# Designing a minibinder for an HTH marR-type domain-containing protein

The target is an HTH marR-type domain-containing protein from Rhizobiaceae.

Target sequence: MQVRFDKQERLYKAIKLVRPIHLNVHRSIERMLEGSGISVAERAVLELLCGEPLTVPEAARRLSMKRQFVLRIVVGLLAKGFLEKQPNPEHRRAYFCVPSVAGRDLFAAIHQRELELLHAVLGDINQTEVVAALRVMTRVATAFEDLARELGAPDLKEGS

Starting binder sequence: GLKEQFEALAAKIEAALNDPNADLDKVQAQARQLVKILVKQIQEILRAGPDKSEEGEKESQLLKERADKTAQLRKRLREMRAERNQ

Computed backbone of the complex, before any changes:
């Protein structure tokens, strides 16, 4: 019989892998993109905007990046012709950014190369393990997003 | 070029995997080098930008085939290492 702390220790070890995975995935994509004319940060912004139109403040919040940094990235992508501005009917001075055709084509090409690299390096992980890992990682990501929000919220409200 | 380097190294790895006495640490190093060559090919395609011509689509298809070949060789290497550790 295994005590429940053995399971929690294994989960803890799995969670500890998040940091080295993040750092090394970032480094690997950075190397893959060398000489392409697009940075990892630009790729991330382009990916997000391929999913839906967003303003710069909205994109910064979604990426957990500083607004001025995301603005610099968006201005660069606009200048390269990978993004286009779209009017925002709710706020006359803020515009939505959307990918151009060239921007969508660029992201699709990058994404395809990423899947090829994943296949070359990790293609022998069986599908059952991949599905289980995705389910667990999704649950962990959601749980800590919720916990961080709850712990950062003010205590309500006995003081009403 | 990079295509010829990939093919030559893949053939070396394949031959080593058919040899029951192969030095699997050396084959592992060769497999890591094969991934590096694949990444250089990826870099070249991304540097050139999306290419929807017949030549661009053919090059993209060949890269998919090399990624798959790399995966097959690495899987076989892991299987041989597991067998020797029994």
């Amino acid at each position: 019989m295994q005590v429940r702390f053995d399971k929690q220790e294994r989960l803890y070890k799995a969670i500890k892998l998040v940091r080295p995975i993040h750092l090394n995935v970032h480094r690997s994509i950075e190397r893959m993109l060398e000489g392409s004319g697009i940075s990892v940060a630009e790729r991330a912004v382009l990916e997000l905007l391929c999913g839906e139109p967003l303003t710069v403040p909205e994109a910064a919040r979604r990426l957990s990046m500083k607004r001025q940094f995301v603005l610099r990235i968006v201005v660069g992508l606009l200048a390269k012709g990978f993004l286009e501005k779209q009017p925002n009917p709710e706020h006359r001075r803020a515009y939505f950014c959307v990918p151009s055709v060239a921007g969508r084509d660029l992201f699709a090409a990058i994404h395809q190369r990423e899947l090829e690299l994943l296949h070359a390096v990790l293609g022998d992980i069986n599908q059952t393990e991949v599905v289980a890992a995705l389910r667990v990682m999704t649950r962990v990501a959601t749980a800590f997003e919720d916990l961080a929000r709850e712990l950062g919220a003010p205590d309500l409200k006995e003081g009403s | 070029g990079l295509k010829e380097q990939f093919e030559a190294l893949a053939a070396k790895i394949e031959a080593a995997l058919n040899d029951p006495n192969a030095d699997l640490d050396k084959v592992q190093a060769q497999a890591r080098q094969l991934v590096k060559i694949l990444v250089k090919q990826i870099q070249e395609i991304l540097r050139a930008g999306p290419d929807k011509s017949e030549e661009g689509e053919k090059e993209s298809q060949l890269l998919k085939e090399r990624a798959d070949k790399t995966a097959q060789l690495r899987k076989r290497l892991r299987e041989m290492r597991a067998e020797r550790n029994q």

All structures and effects described here are model predictions, untested by experiment.

## Helix 2 and its neighbours

Step 1. What do p.Leu46Tyr, p.Arg47Glu, p.Ala71Val and p.Arg74Ile do to the starting binder?

Result: They are predicted to weaken binding greatly and are dropped. The variant cannot be placed reliably on the target. Binder Leu46, in helix 2, normally nestles among target Met32, Ala109, Ile110 and Arg113, where tyrosine may be too large, but any of the substitutions could be responsible.

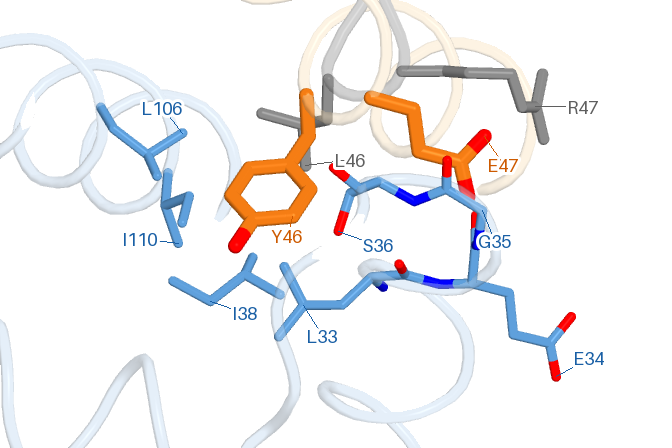
p.Leu46Tyr and p.Arg47Glu are laid onto the earlier pose near target Gly35, Leu106 and Ile110, with old side chains gray, new ones orange and target residues blue. Dashes in these pictures mark polar contacts in a single prediction; only those that persist from model to model count as bonds in the text.

Step 2. What about p.Ile42Met, also in helix 2?

Result: This is predicted to strengthen binding and gives the best design so far. Methionine keeps isoleucine's contacts with target Met32 and Arg113 and extends to Glu116 and Leu117. Binder Val39 also meets target Met32, though binder Lys64 eases away from the target. A longer, flexible nonpolar chain seems to fill this space better.

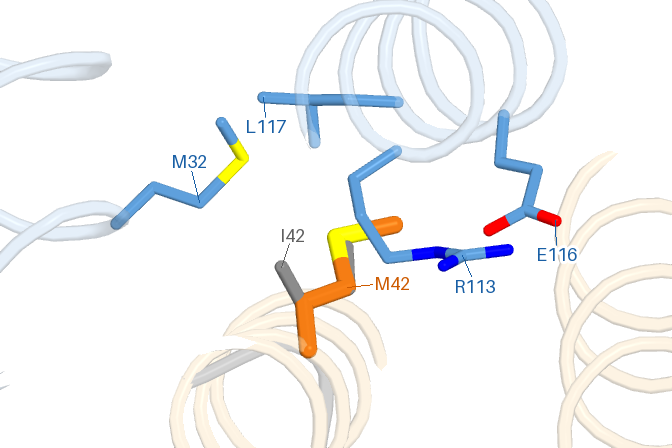
p.Ile42Met is shown with target Met32, Arg113, Glu116 and Leu117.

Step 3. How does p.Leu46Arg fare?

Result: It is predicted to weaken binding sharply, so leucine stays. Of leucine's target partners, arginine keeps only Ile110, and binder Val39 and Met42 both lose target Met32. A charged group probably sits poorly in this largely nonpolar patch.

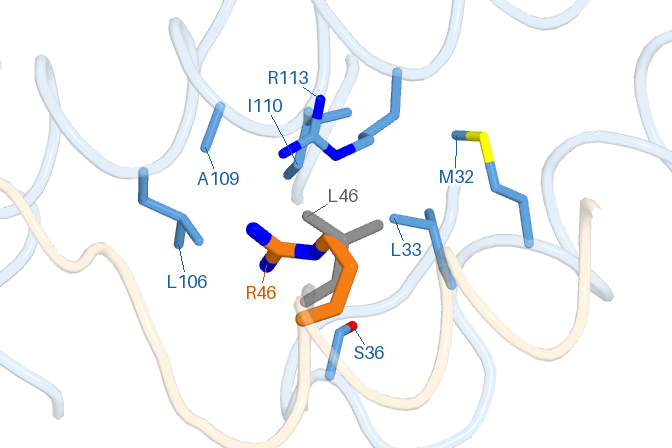
p.Leu46Arg is shown among target Met32, Ala109, Ile110 and Arg113.

Step 4. What follows from p.Met42Lys with p.Lys64Pro, p.Ala71Met and p.Arg74Lys in helix 3?

Result: The set is predicted to weaken binding severely and is discarded. No dependable complex emerges. Lysine would put a charge beside target Met32, Leu117 and the positive Arg113, while proline could distort helix 3. Neither suspect is isolated here.

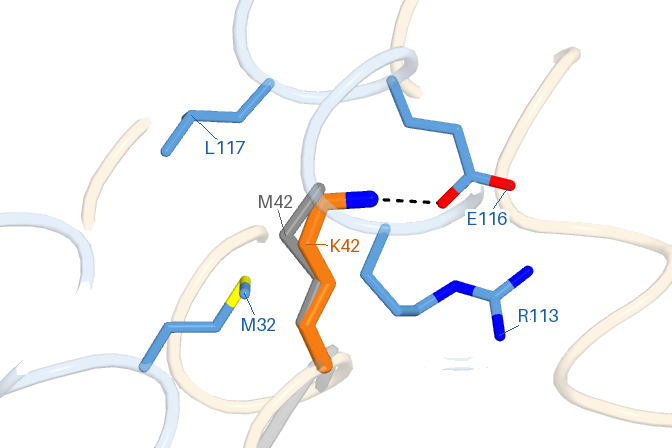
p.Met42Lys is shown with target Met32, Arg113, Glu116 and Leu117.

Step 5. What happens with p.Gln43Leu in helix 2 and p.Pro50Tyr in the following loop?

Result: The pair is predicted to weaken binding greatly and is not kept. Binder Gln43 had touched target Met32 and hydrogen-bonded to the Arg31 backbone; leucine touches Glu34 instead. Binder Tyr50 adds target Ala109 to proline's Asp105 contact, but binder Leu46 loses target Met32. The missing hydrogen bond or a less rigid loop could be the cost.

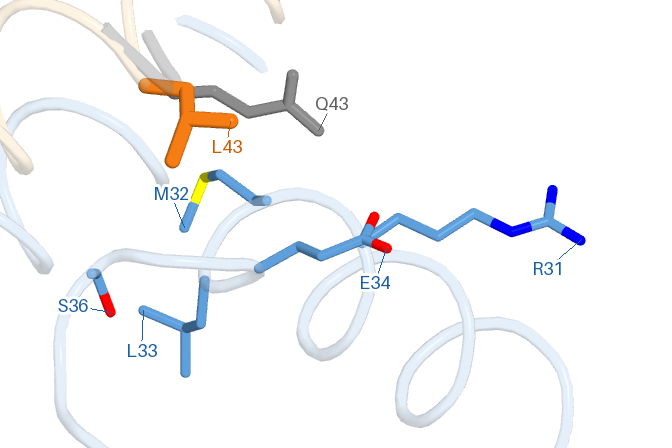
p.Gln43Leu is shown beside target Arg31, Met32 and Glu34.

## Helix 3 and the shared face of the helices

Step 6. What is the effect of p.Arg47Thr, p.Ala67Lys, p.Ala71Phe and p.Arg78Leu?

Result: They are predicted to weaken binding and are left behind. Binder Thr47 gains a hydrogen bond to the target Gly35 backbone, Lys67 reaches target His119, and Phe71 trades target Ala120 for Gly123 and Asp124. However, binder Leu78 cannot form arginine's salt bridge to target Asp124, and binder Ser60 loses its hydrogen bond to target Arg113. These polar losses may outweigh the gains.

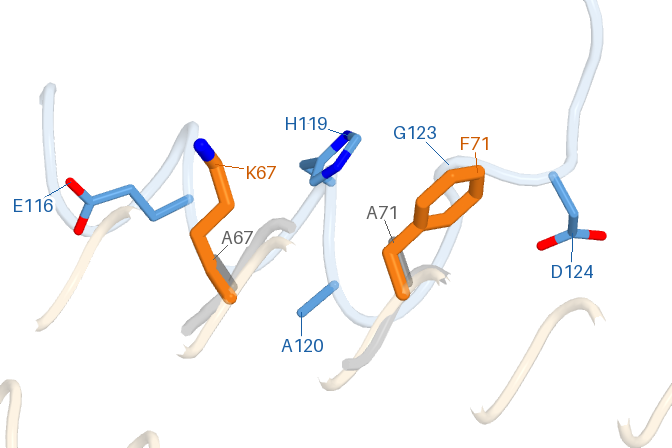
p.Ala71Phe and p.Ala67Lys are shown with target Glu116, His119, Ala120 and Asp124.

Step 7. How do p.Lys40Glu in helix 2 and p.Leu63Phe in helix 3 perform?

Result: Together they are predicted to strengthen binding, and both enter the best design so far. Where leucine touched only target Arg113, phenylalanine also covers Glu116 and Leu117. Nearby packing rearranges: binder Leu38 and Val39 reach target Leu117, binder Met42 exchanges target Glu116 and Leu117 for Ile110, and binder Leu46 leaves target Met32. The broad ring is the likelier cause, since binder position 40 makes no lasting contact, but a charge effect remains possible.

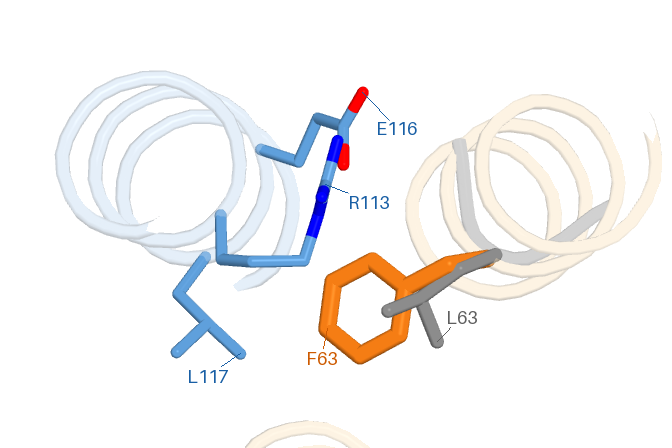
p.Leu63Phe is shown with target Arg113, Glu116 and Leu117.

Step 8. What comes of p.Val35Ile, p.Leu46Ile, p.Ala67Arg and p.Arg78Asn?

Result: The combination is predicted to weaken binding markedly and is dropped. Binder Ile35 still touches target Val121, and Ile46 trades target Ala109 for Met32 and Arg113. Binder Arg67 gains a salt bridge to target Glu116, while Asn78 reduces the one with target Asp124 to a hydrogen bond. Binder Leu38 and Val39 both lose target Leu117, suggesting a disturbed nonpolar core.

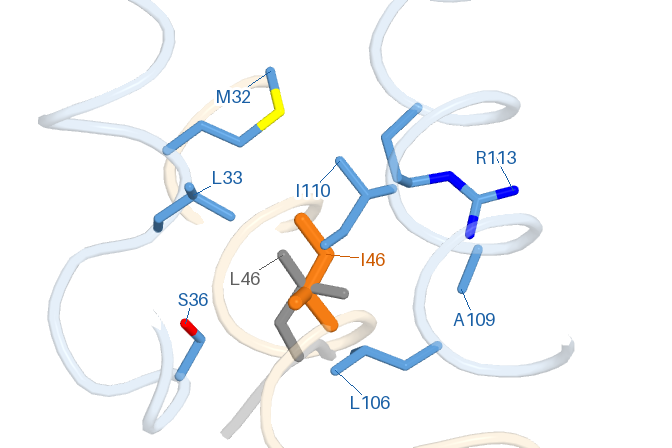
p.Leu46Ile is shown among target Met32, Ser36, Ala109, Ile110 and Arg113.

Step 9. What about p.Ala67Lys with p.Thr70Glu?

Result: A large weakening of binding is predicted, and neither is retained. The model finds no convincing placement. Binder Ala67 and Thr70 had rested against target Glu116 and Ala120, respectively, and long charged chains may not fit there. Lys67 allowed a complex in step 6, which casts some suspicion on Glu70 or the pairing.

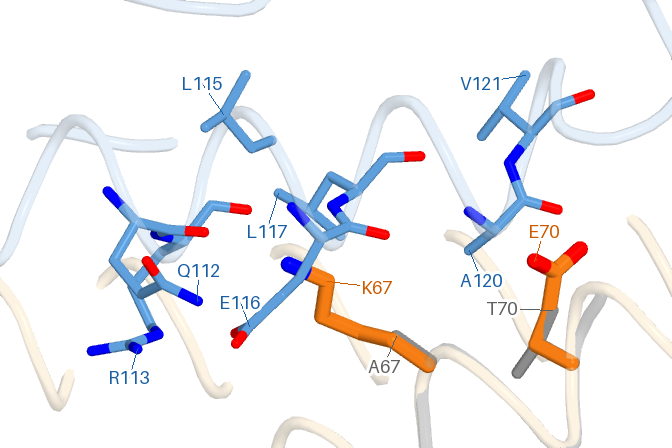
p.Ala67Lys and p.Thr70Glu are laid onto the earlier pose near target Glu116, Leu117 and Ala120.

Step 10. What does p.Ala67Arg do alone?

Result: It is predicted to weaken binding greatly, so alanine stays. Arginine adds a salt bridge to target Glu116 and a contact with His119. Yet binder Leu38 and Val39 lose target Leu117, and binder Met42 and Leu46 revert to contacts they made before step 7. The bulky chain may shift the helices, costing more than the charge pair returns. It could also account for much of step 8.

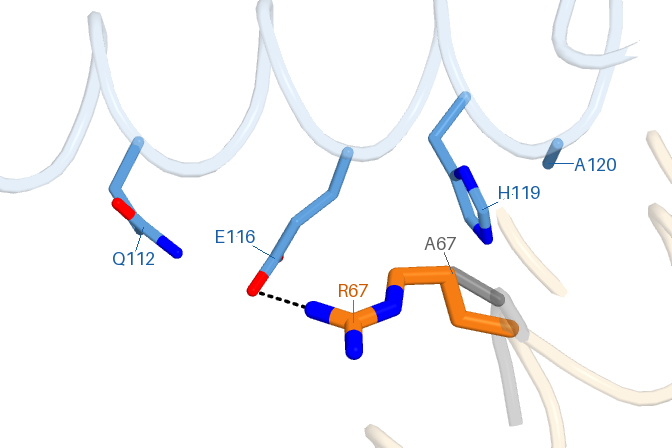
p.Ala67Arg is shown with target Gln112, Glu116, His119 and Ala120.

## The loop and the interface edges

Step 11. How do p.Arg47Thr, p.Lys52Leu, p.Ala71Glu and p.Arg74Met fare?

Result: They are predicted to weaken binding substantially and are set aside. Binder Thr47 again hydrogen-bonds to target Gly35, and positions 71 and 74 keep their partners. In the loop, however, binder Leu52 forfeits lysine's salt bridge to target Asp105, and binder Val39 loses target Leu117. Every substitution also makes the binder more negative, which may suit this acidic stretch of the target poorly.

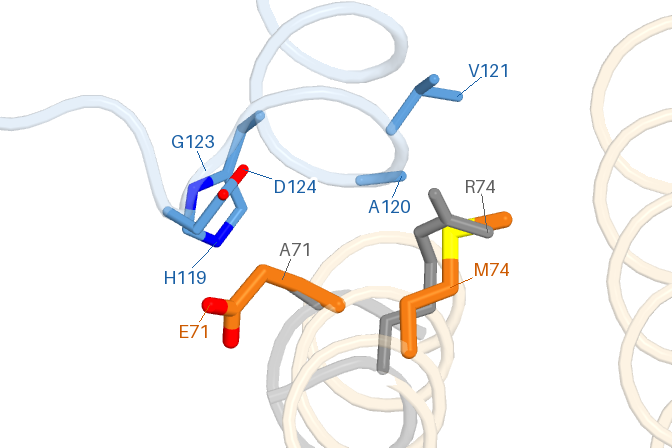
p.Ala71Glu and p.Arg74Met are shown near target His119, Ala120, Val121 and Asp124.

Step 12. What happens with p.Val35Ala and p.Ile45Leu in helix 2?

Result: The pair is predicted to weaken binding and is not carried forward. Binder Val35 had rested on target Val121, and Ile45 on target Arg113; their replacements only graze them. Thinner packing at either site could explain the decline.

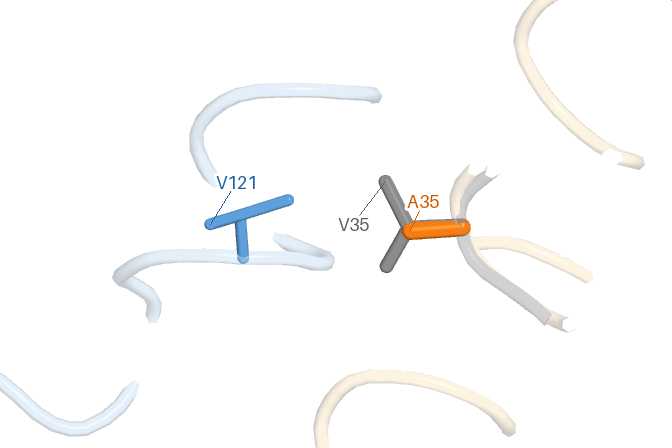
p.Val35Ala is shown beside target Val121.

Step 13. What follows from p.Lys26Glu, p.Gln43Ile, p.Ile45Ala and p.Arg66Tyr?

Result: These are predicted to strengthen binding, and all join the best design so far. Binder Ile43 gives up glutamine's hydrogen bond but lies against target Arg31, Met32 and Glu34. Binder Arg47 gains a backbone-to-backbone hydrogen bond with target Gly35. Binder Ala45 only brushes target Arg113, which swaps its hydrogen bond with binder Ser60 for a salt bridge with binder Glu59. Positions 26 and 66 make no lasting contact.

No single substitution can take the credit. Still, the hydrogen bond at 43 and close packing at 45 appear dispensable, shifting suspicion toward Tyr50 or leucine's shape in step 5, and toward Ala35 in step 12.

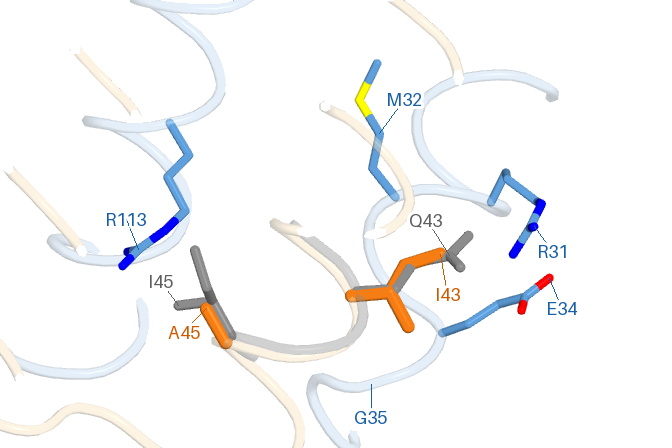
p.Gln43Ile and p.Ile45Ala are shown with target Arg31, Met32, Glu34, Gly35 and Arg113.

Step 14. What is the effect of p.Val35Trp and p.Arg78Val?

Result: They are predicted to weaken binding sharply and are discarded. Binder Trp35 gains no partner beyond target Val121, and Val78 loses the salt bridge to target Asp124. Binder Arg47 loses its backbone hydrogen bond, while binder Asp68 comes close to the like-charged target Glu116. An oversized ring or the missing charge pair may unsettle the whole interface.

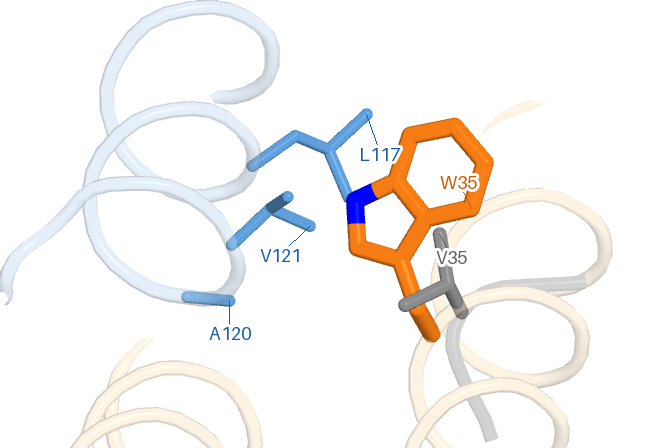
p.Val35Trp is shown near target Leu117, Ala120 and Val121.

## Around target Arg113

Step 15. How do p.Arg47Lys, p.Glu59Met, p.Phe63Leu and p.Ala67Ser perform?

Result: The set is predicted to weaken binding and is dropped. Binder Met59 loses the salt bridge to target Arg113, Leu63 no longer reaches target Glu116 or Leu117, and Lys47 lacks the hydrogen bond to target Gly35. Binder Leu38 and Val39 also leave target Leu117. A new hydrogen bond from binder Ser67 to the target Glu116 backbone apparently cannot compensate.

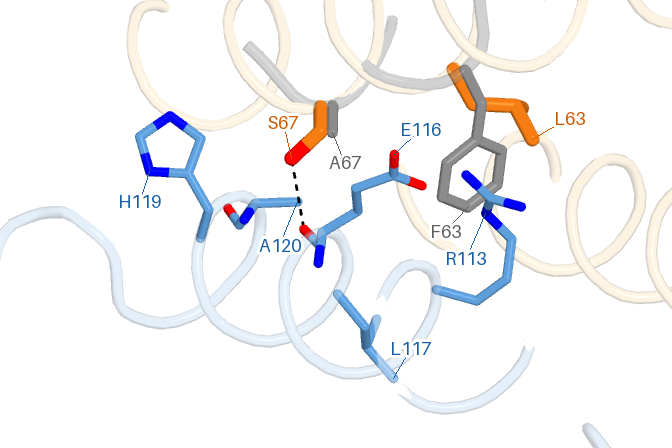
p.Ala67Ser and p.Phe63Leu are shown with target Arg113, Glu116 and Leu117.

Step 16. What does p.Ala45Pro do?

Result: It is predicted to weaken binding greatly, so alanine remains. Both residues merely skim target Arg113, but binder Leu38, Val39 and Met42 lose target Leu117, Met32 and Ile110, respectively. Proline lacks the backbone NH that helices use for hydrogen bonding, so it probably distorts helix 2.

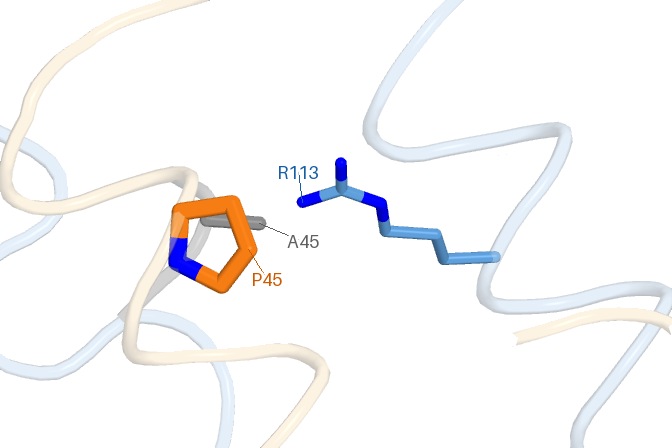
p.Ala45Pro is shown beside target Arg113.

Step 17. What comes of p.Glu59Phe, p.Phe63Leu, p.Arg74Leu and p.Arg78Lys?

Result: They are predicted to weaken binding and are not kept. Binder Lys78 preserves the salt bridge to target Asp124, and position 74 stays marginal. As in step 15, binder position 59 loses its salt bridge to target Arg113, and positions 38, 39 and 63 lose target Leu117. The repetition suggests that Glu59, Phe63 or both matter.

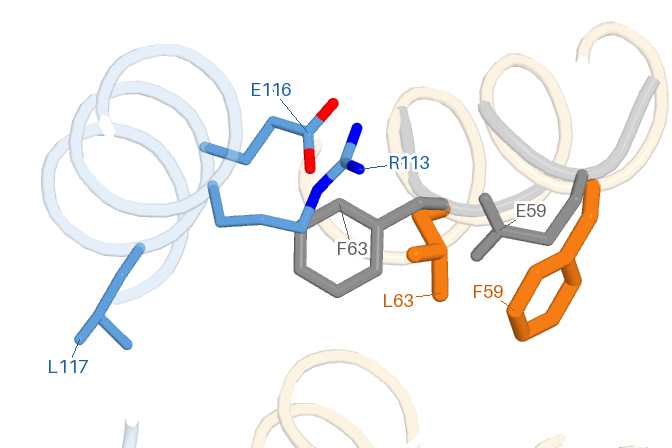
p.Phe63Leu and p.Glu59Phe are shown with target Arg113, Glu116 and Leu117.

## The whole interface

The best design overall comes from step 13 and includes the substitutions from steps 2 and 7. It is predicted to bind much more strongly than the starting binder, with a confidently modelled interface.

Final binder sequence: GLKEQFEALAAKIEAALNDPNADLDEVQAQARQLVKILVEQMIEALRAGPDKSEEGEKESQLFKEYADKTAQLRKRLREMRAERNQ

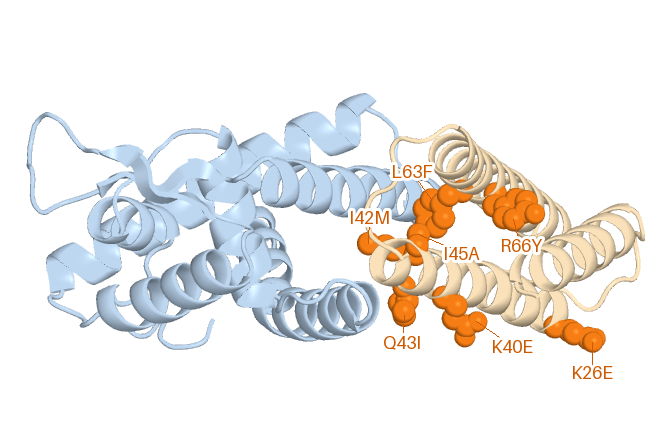
The final complex shows the target in pale blue, the binder in pale orange and side chains that differ from the start as orange spheres.

What does this target want from a binder? The predictions favor nonpolar packing over target Met32, Ile110, Leu117 and the stalk of Arg113. On the binder, that means flexible methionine at 42, leucine at 46 and an aromatic ring at 63, supported by Leu38, Val39 and Ile43, with a modest valine at 35. Compact Ala67, Thr70 and Ala71 suit the target helix from Glu116 to Ala120.

Around this core, the predictions favor complementary charges: binder Lys52 for target Asp105, Glu59 for target Arg113, and a positive residue at 78 for target Asp124. Much of this evidence comes from combined substitutions. The clearest things to avoid, each tried alone, are arginine in the nonpolar site at 46, proline within helix 2, and arginine at 67, where even a new salt bridge comes with weaker predicted binding.